# Substitutions in a minibinder against a Kribbella DUF2867 protein

The target, a DUF2867 domain-containing protein from Kribbella: MRVLTYAEELGEALSTADEFDVKTTVGKADLREFTAGALSWSPLWMRALFAVRYVFAKALRLDTANVPITARPTPTGMDFTPGSKIGFFTVTRAEEDRYLLLEVVDNHLTGYLAMTAEPVADGNKLSLITMVKFHRKAGKGYYQVIKPFHHLIVTGMLHAGARATKP

The starting binder, 76 residues long: MSKKEEIKILLKFAYKDFNETNKEFDRAKQAKKEYAEENGIDPDEAPSDKVDSYKEIREEQKDEIEELKDELAAAQ

A model of the two together, with the target as the first chain:
């Protein structure tokens, strides 16, 4: 039932992904609180990694447009309309209080990030779903290298979002 | 993509979600036990809302996995 619902809502993002993962917890946050908390999570070690990545990207002439330069999103300040931006992500699909599907595209891969919320007895079942479609072999190789760090980041985002309080 | 391949993707997703839920369930059970010890009460008297939520989620996941397995076996 819940798996079938995800398949219907996430559609092609899940069914065509080369790699995907799901992190799940239970918390009191609603979808907007969860998303805002997850996307605002920025520990010092991750800031250091972004600084290193920025230098590396300039050396390799990669696009730096993905660097967050705006205020952290708030639950009410996000626009869930398809085509809207939340940070460097683009909204592709959303249903208020149920799910939000975000996309980032570059030459090597397309990344999807989905946030879902489903009511349970003690709040919501909250999930962060990551899906990747590779455009080139280099993208696949890169992803395999960063995969352990990606799992750490997504786990941190999950728990930060699940524990978010209303602003 | 064939129906069989789609069902395999859904099963892979379902097992990943179940595994993550099991980890969270174990943590919730441990938190309940620690709460009881810290407050000097019977573990059965400790708040169980999260443990109960994970029990419900796990039962639904088991049912979905079995349904997907049956669909996969029926696929050509």
């Amino acid at each position: 039932m819940r798996v079938l619902t995800y398949a219907e809502e996430l559609g092609e993002a899940l069914s065509t992904a080369d790699e995907f993962d799901v992190k799940t917890t239970v918390g009191k946050a609603d979808l907007r609180e969860f998303t805002a908390g997850a996307l605002s999570w920025s520990p010092l070690w991750m800031r250091a990694l972004f600084a290193v990545r920025y230098v590396f990207a300039k050396a390799l002439r990669l696009d730096t447009a993905n660097v967050p330069i705006t205020a952290r999103p708030t639950p009410t300040g996000m626009d869930f309309t398809p085509g809207s931006k939340i940070g460097f992500f683009t909204v592709t699909r959303a249903e208020e209080d149920r799910y939000l599907l975000l996309e980032v595209v570059d030459n090597h891969l397309t990344g999807y990030l989905a946030m879902t919320a489903e009511p349970v007895a003690d709040g919501n079942k909250l999930s962060l779903i990551t899906m990747v479609k590779f455009h080139r072999k280099a993208g696949k190789g890169y992803y395999q290298v960063i995969k352990p760090f990606h799992h750490l980041i997504v786990t941190g985002m999950l728990h930060a979002g699940a524990r978010a309080t209303k602003p | 993509m064939s129906k069989k391949e789609e069902i395999k993707i859904l099963l892979k997703f379902a097992y990943k979600d179940f595994n993550e839920t099991n980890k969270e369930f174990d943590r919730a059970k441990q938190a309940k036990k620690e709460y009881a010890e810290e407050n000097g009460i019977d573990p059965d008297e400790a708040p169980s809302d999260k443990v109960d939520s994970y029990k419900e989620i796990r039962e639904e996941q088991k049912d979905e996995i079995e349904e997907l397995k049956d669909e996969l076996a029926a696929a050509q």

The site spans the target's N-terminal residues M1 to L4, helical L14, S15 and H159, the strand from F20 to V26, loop residues V120 to D122, and strand residues K125 and I129. Every structure and change in binding described here is a prediction, not a measurement.

## K16L, I41L and Q61E

What do K16L in binder helix 1, I41L in the loop and Q61E in helix 2 do? Together they are computed to be unfavorable. L16 adds packing on target V22 but gives up lysine's salt bridge to target D21, while E61 pairs with target K125. Position 41 makes no lasting contact either way. The starting design remains the running best.

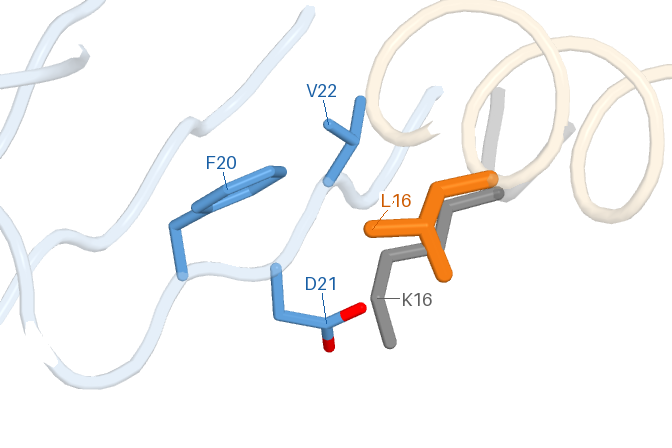
K16L near target F20, D21 and V22, with the old side chain gray, the new one orange and target residues blue. Only one of the repeated predictions is pictured each time, with dashes for its possible hydrogen bonds; some don't hold up in repeat predictions, and the text doesn't count them.

## L10I and Y54W

How does the binder take L10I in helix 1 with Y54W in helix 2? The pair is computed to be strongly unfavorable. I10 keeps target A7 but loses V3. W54 still rests on target V26 but, lacking tyrosine's hydroxyl, drops the hydrogen bonds to target T25 and the V26 backbone.

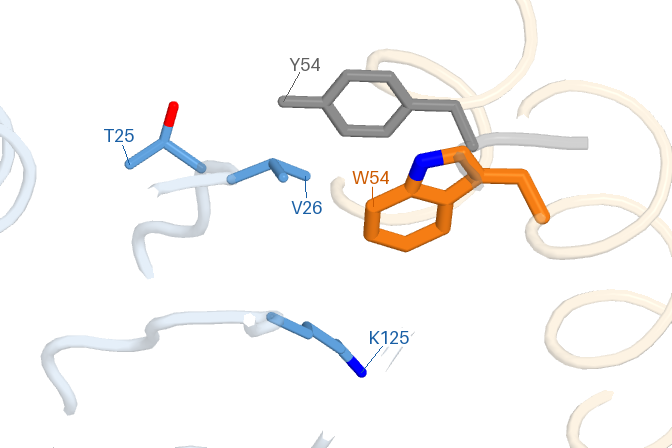
Y54W beside target T25, V26 and K125.

## L10V and I57A

What follows from shortening a side chain in each helix? The computed effect is very unfavorable, and no reliable binding pose emerges. L10 lay against target V3 and A7, and I57 against target V120 and K125; smaller residues may leave both patches underfilled.

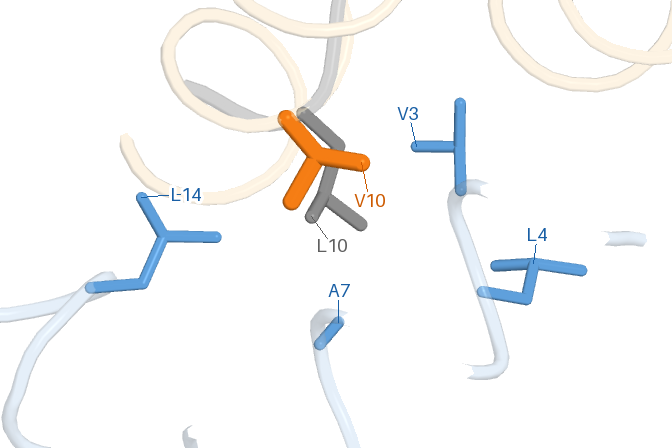
L10V overlaid on the earlier pose, near target V3, L4, A7 and L14.

## T21H, E24T and I57F

How do T21H and E24T in helix 1 combine with I57F? This step is computed to be highly unfavorable. T24 in the binder loses glutamate's hydrogen bond to target T25, and the bulkier F57 exchanges target V120 for R2 and E118. H21 only grazes the target.

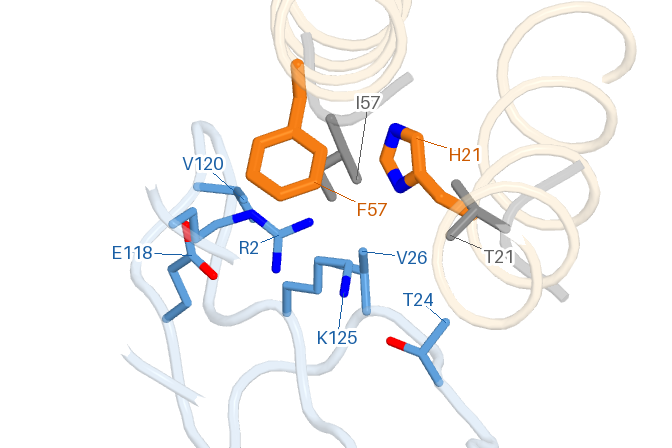
I57F and T21H among target R2, T24, E118, V120 and K125.

## F13A, D17E, E56N and Q61R

What happens with two substitutions in each helix? They are computed to be strongly unfavorable, leaving the binder's placement uncertain. F13 sat among target V3, L14, F20, V22 and I129, a hydrophobic patch that alanine could hardly fill. That is a plausible cause, though not an isolated one.

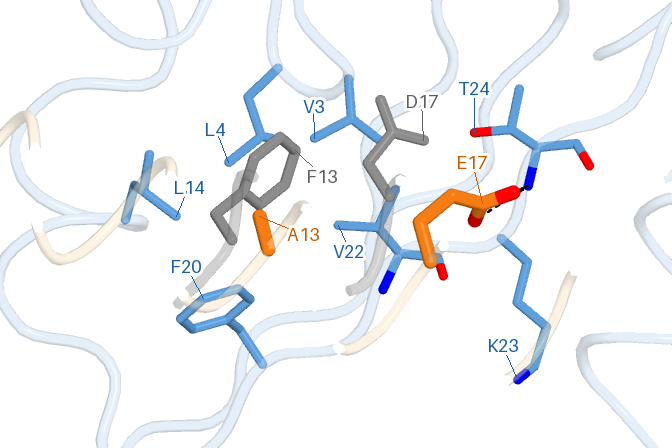
F13A and D17E with target V3, L14, F20, V22 and T24.

## D17E and S53T

And if each helix gains a single carbon? The pair is computed to be favorable and becomes the running best. E17 keeps the salt bridge to target K125, though it loses target V22 and T24. T53 retains serine's hydrogen bond to the target D122 backbone and, now carrying a methyl, packs against target V26, V120 and D122. D17E was also in the previous step, so it probably does not explain that result alone.

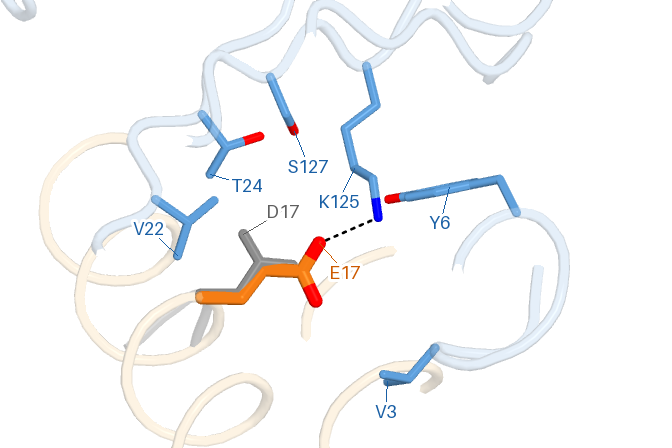
D17E near target V22, T24 and K125.

## E20S, I57L and E64A

What comes of replacing two helical glutamates alongside I57L? The computed change is favorable, and all three carry forward into the running best. S20 trades a salt bridge with target K23 for a hydrogen bond to the target T24 backbone, which a short hydroxyl side chain can approach closely. L57 keeps target K125 but loses V120. A64 touches only target V3, giving up glutamate's backbone hydrogen bonds. Binder E60 also no longer sits near target E118, perhaps easing repulsion.

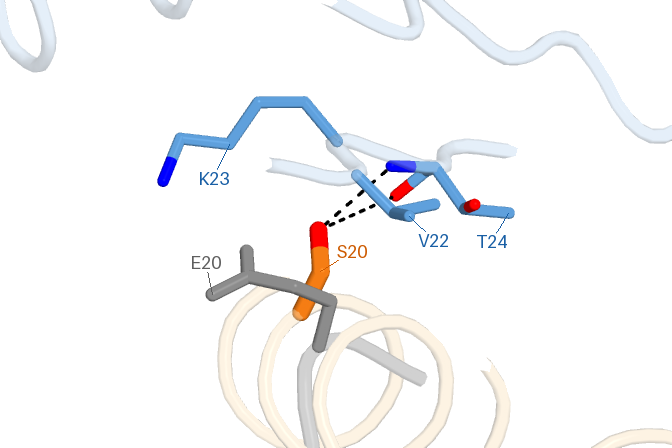
E20S beside target V22, K23 and T24.

## I9V, L10V, S20A and E71D

How does the binder respond to trimming four helical side chains? The step is computed to be very unfavorable, with no dependable pose. I9 covered target L14 and S15, and L10 met target L4; valines may fall short there. Alanine cannot make S20's hydrogen bond. E71 had no stable contact.

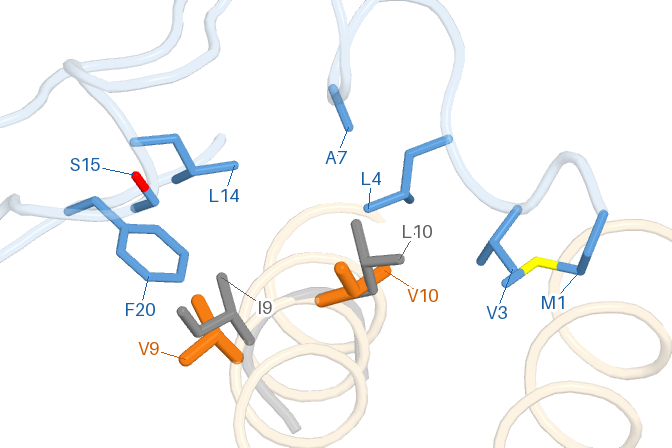
L10V and I9V overlaid on the earlier pose, near target L4, L14 and S15.

## F13Y, S20Y and K50R

What do two tyrosines in helix 1 and a loop arginine bring? They are computed to be unfavorable. Y13 keeps most of the hydrophobic patch but loses target L4. Y20 reaches target L158 while forfeiting the T24 backbone bond, and binder E24 and R27 disengage from target H159. R50 gains a hydrogen bond to the target V26 backbone, apparently too little to compensate.

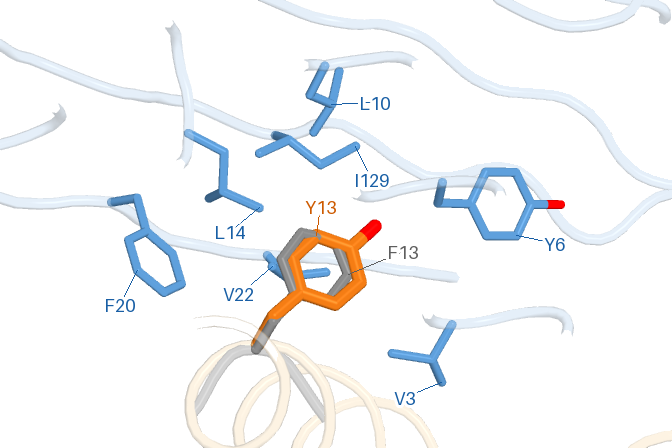
F13Y among target L14, F20, V22 and I129.

## E34K and A64V

What about a charge reversal in helix 1 with a branched residue in helix 2? The computed result is strongly unfavorable, and the pose becomes uncertain. E34 had no persistent contact, while A64 touched target V3. Valine may fit poorly there or weaken the helix, but the contacts do not settle why.

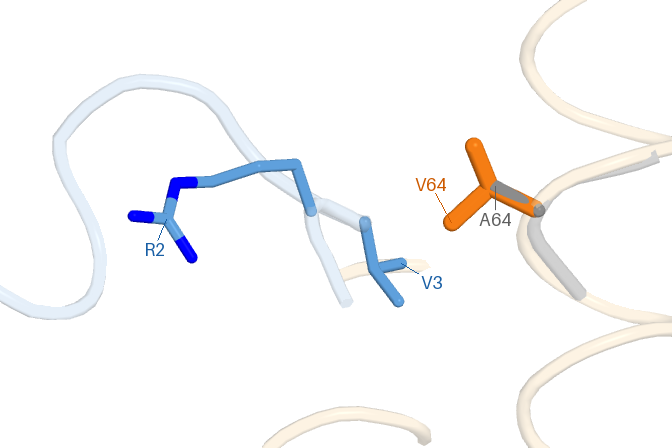
A64V overlaid on the earlier pose, beside target R2 and V3.

## F13Q, A64V, E67Q and E71L

How does F13Q fare with three substitutions late in helix 2? The set is computed to be highly unfavorable and yields no trustworthy pose. Glutamine would put a polar amide into the target's hydrophobic patch, though A64V also recurs. E67 only brushed target M1, and E71 had no regular partner.

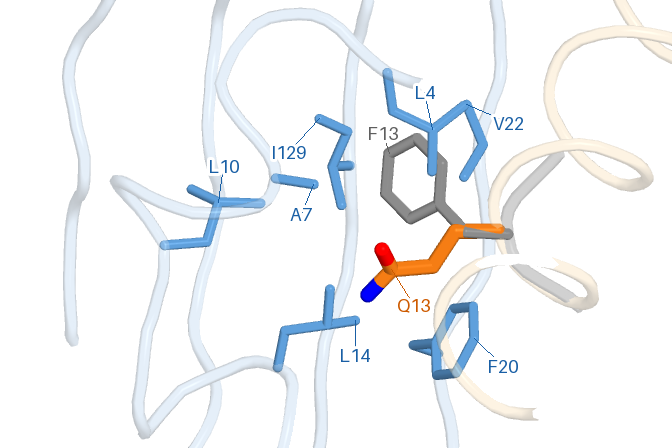
F13Q overlaid on the earlier pose, among target L4, L14, F20, V22 and I129.

## I9L, F13D, K16F and Y54F

What results from three substitutions in helix 1 plus Y54F? Their computed effect is very unfavorable, with no settled pose. D13 would bury a charge near target F20 and V22, and F54 lacks the hydroxyl for hydrogen bonding at target T25 and V26. Either could matter, and the roles of L9 and F16 cannot be separated.

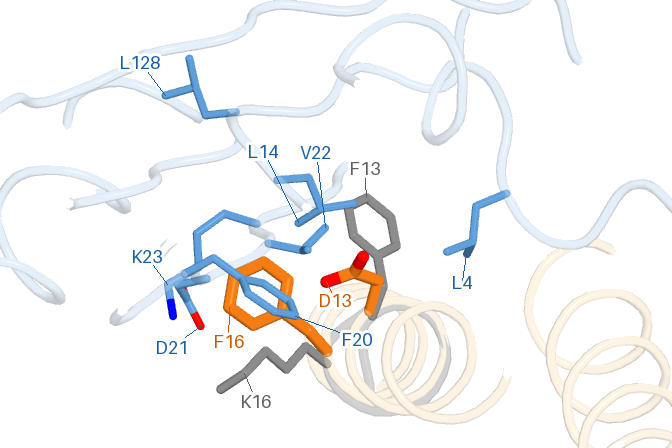
F13D and K16F overlaid on the earlier pose, near target L14, F20, D21 and V22.

## L10Q, A14S, D49Q and K50P

What do two polar residues in helix 1 and two loop substitutions do? The combination is computed to be favorable, and all four enter the running best. Where leucine packed on target L4, Q10 hydrogen-bonds to the backbone of target M1, V3 and L4; its amide can both donate and accept, which suits exposed backbone. Q49 rests on target D122 without aspartate's like charge. S14 and P50 make only glancing contact.

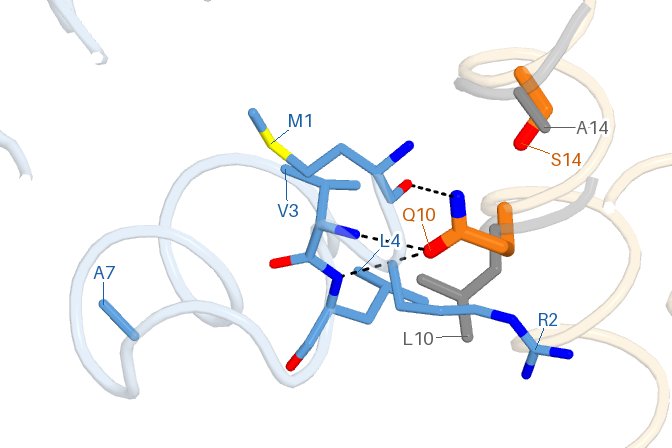
L10Q and A14S beside target M1, R2, V3 and L4.

## E17D and L57F

What if a helix 1 acid shortens while helix 2 gains a ring? This is computed to be strongly unfavorable, and no clear pose remains. E17 linked the target M1 backbone and K125, a span aspartate may miss, although it reached K125 in the starting design. Phenylalanine may crowd target K125 where L57 lay.

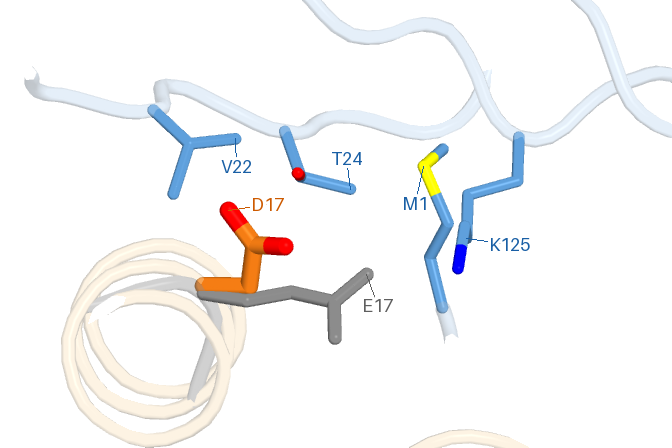
E17D overlaid on the earlier pose, near target M1 and K125.

## F13L, E24D and Q61E

How do two smaller helix 1 residues work with Q61E? They are computed to be very unfavorable. L13 holds only target F20 and V22, losing M1, V3, L14 and I129. The shorter D24 keeps target T25 but misses H159. E61 again forms a salt bridge with target K125, without an overall gain.

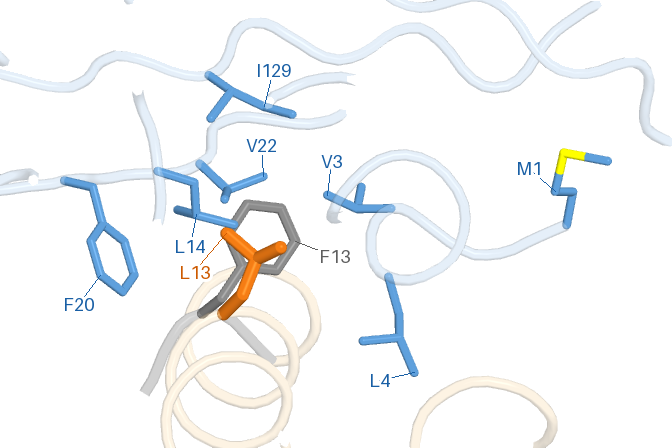
F13L among target V3, L14, F20, V22 and I129.

## K16R, E24Y and L57I

What do K16R and E24Y do with isoleucine restored in helix 2? The computed outcome is highly unfavorable, with the binder's position unresolved. K16 paired with target D21, E24 hydrogen-bonded to target T25 and H159, and L57 lay on target K125. Since arginine keeps the charge and isoleucine was tolerated earlier, the bulky Y24 is a reasonable suspect.

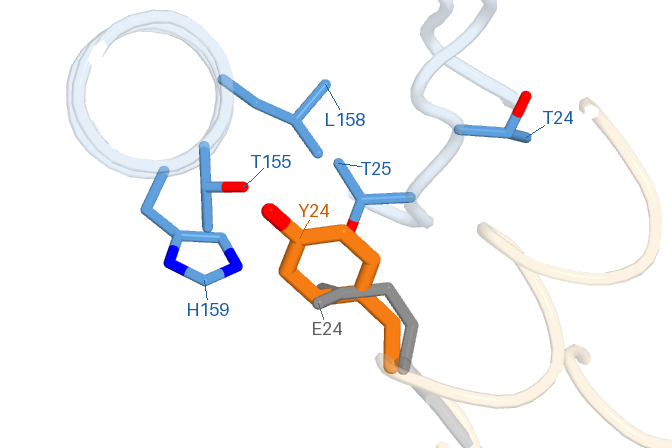
E24Y overlaid on the earlier pose, near target T25, L158 and H159.

## What this target wants

The best design carries L10Q, A14S, D17E, E20S, D49Q, K50P, S53T, I57L and E64A. It is computed to be far more favorable than the start, with a confidently predicted interface.

Its sequence: MSKKEEIKIQLKFSYKEFNSTNKEFDRAKQAKKEYAEENGIDPDEAPSQPVDTYKELREEQKDAIEELKDELAAAQ

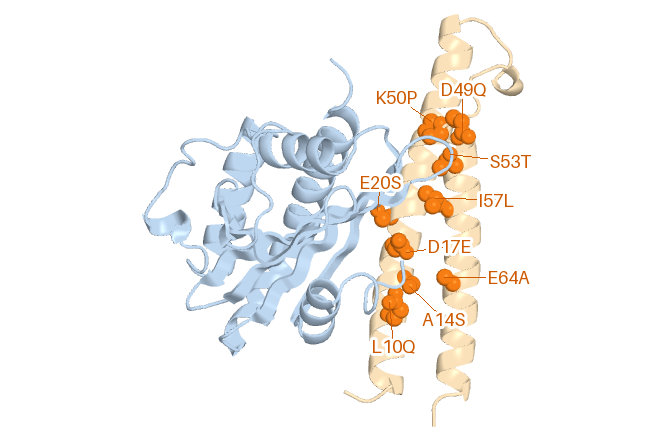
The final complex, with the target pale blue, the binder pale orange and side chains that differ from the start as orange spheres.

Because substitutions came in groups, individual preferences are inferences. The predictions favor a hydrophobic center of binder F13 on target L14, F20, V22 and I129, flanked by binder I9. Around it they favor backbone hydrogen bonds: binder Q10 to the target's N-terminus, S20 to target T24, T53 to target D122 and Y54 to target V26. Binder K16 complements target D21, E17 meets target K125, and E24 and R27 engage target H159. Binder E67 and E71 end up paired with target R2.

The predictions also favor neutral Q49, medium-sized L57 and small A64 in the binder. They weigh against replacing F13, Y54 or E24, and against β-branched residues at binder position 10, alanine or phenylalanine at 57, and valine at 64.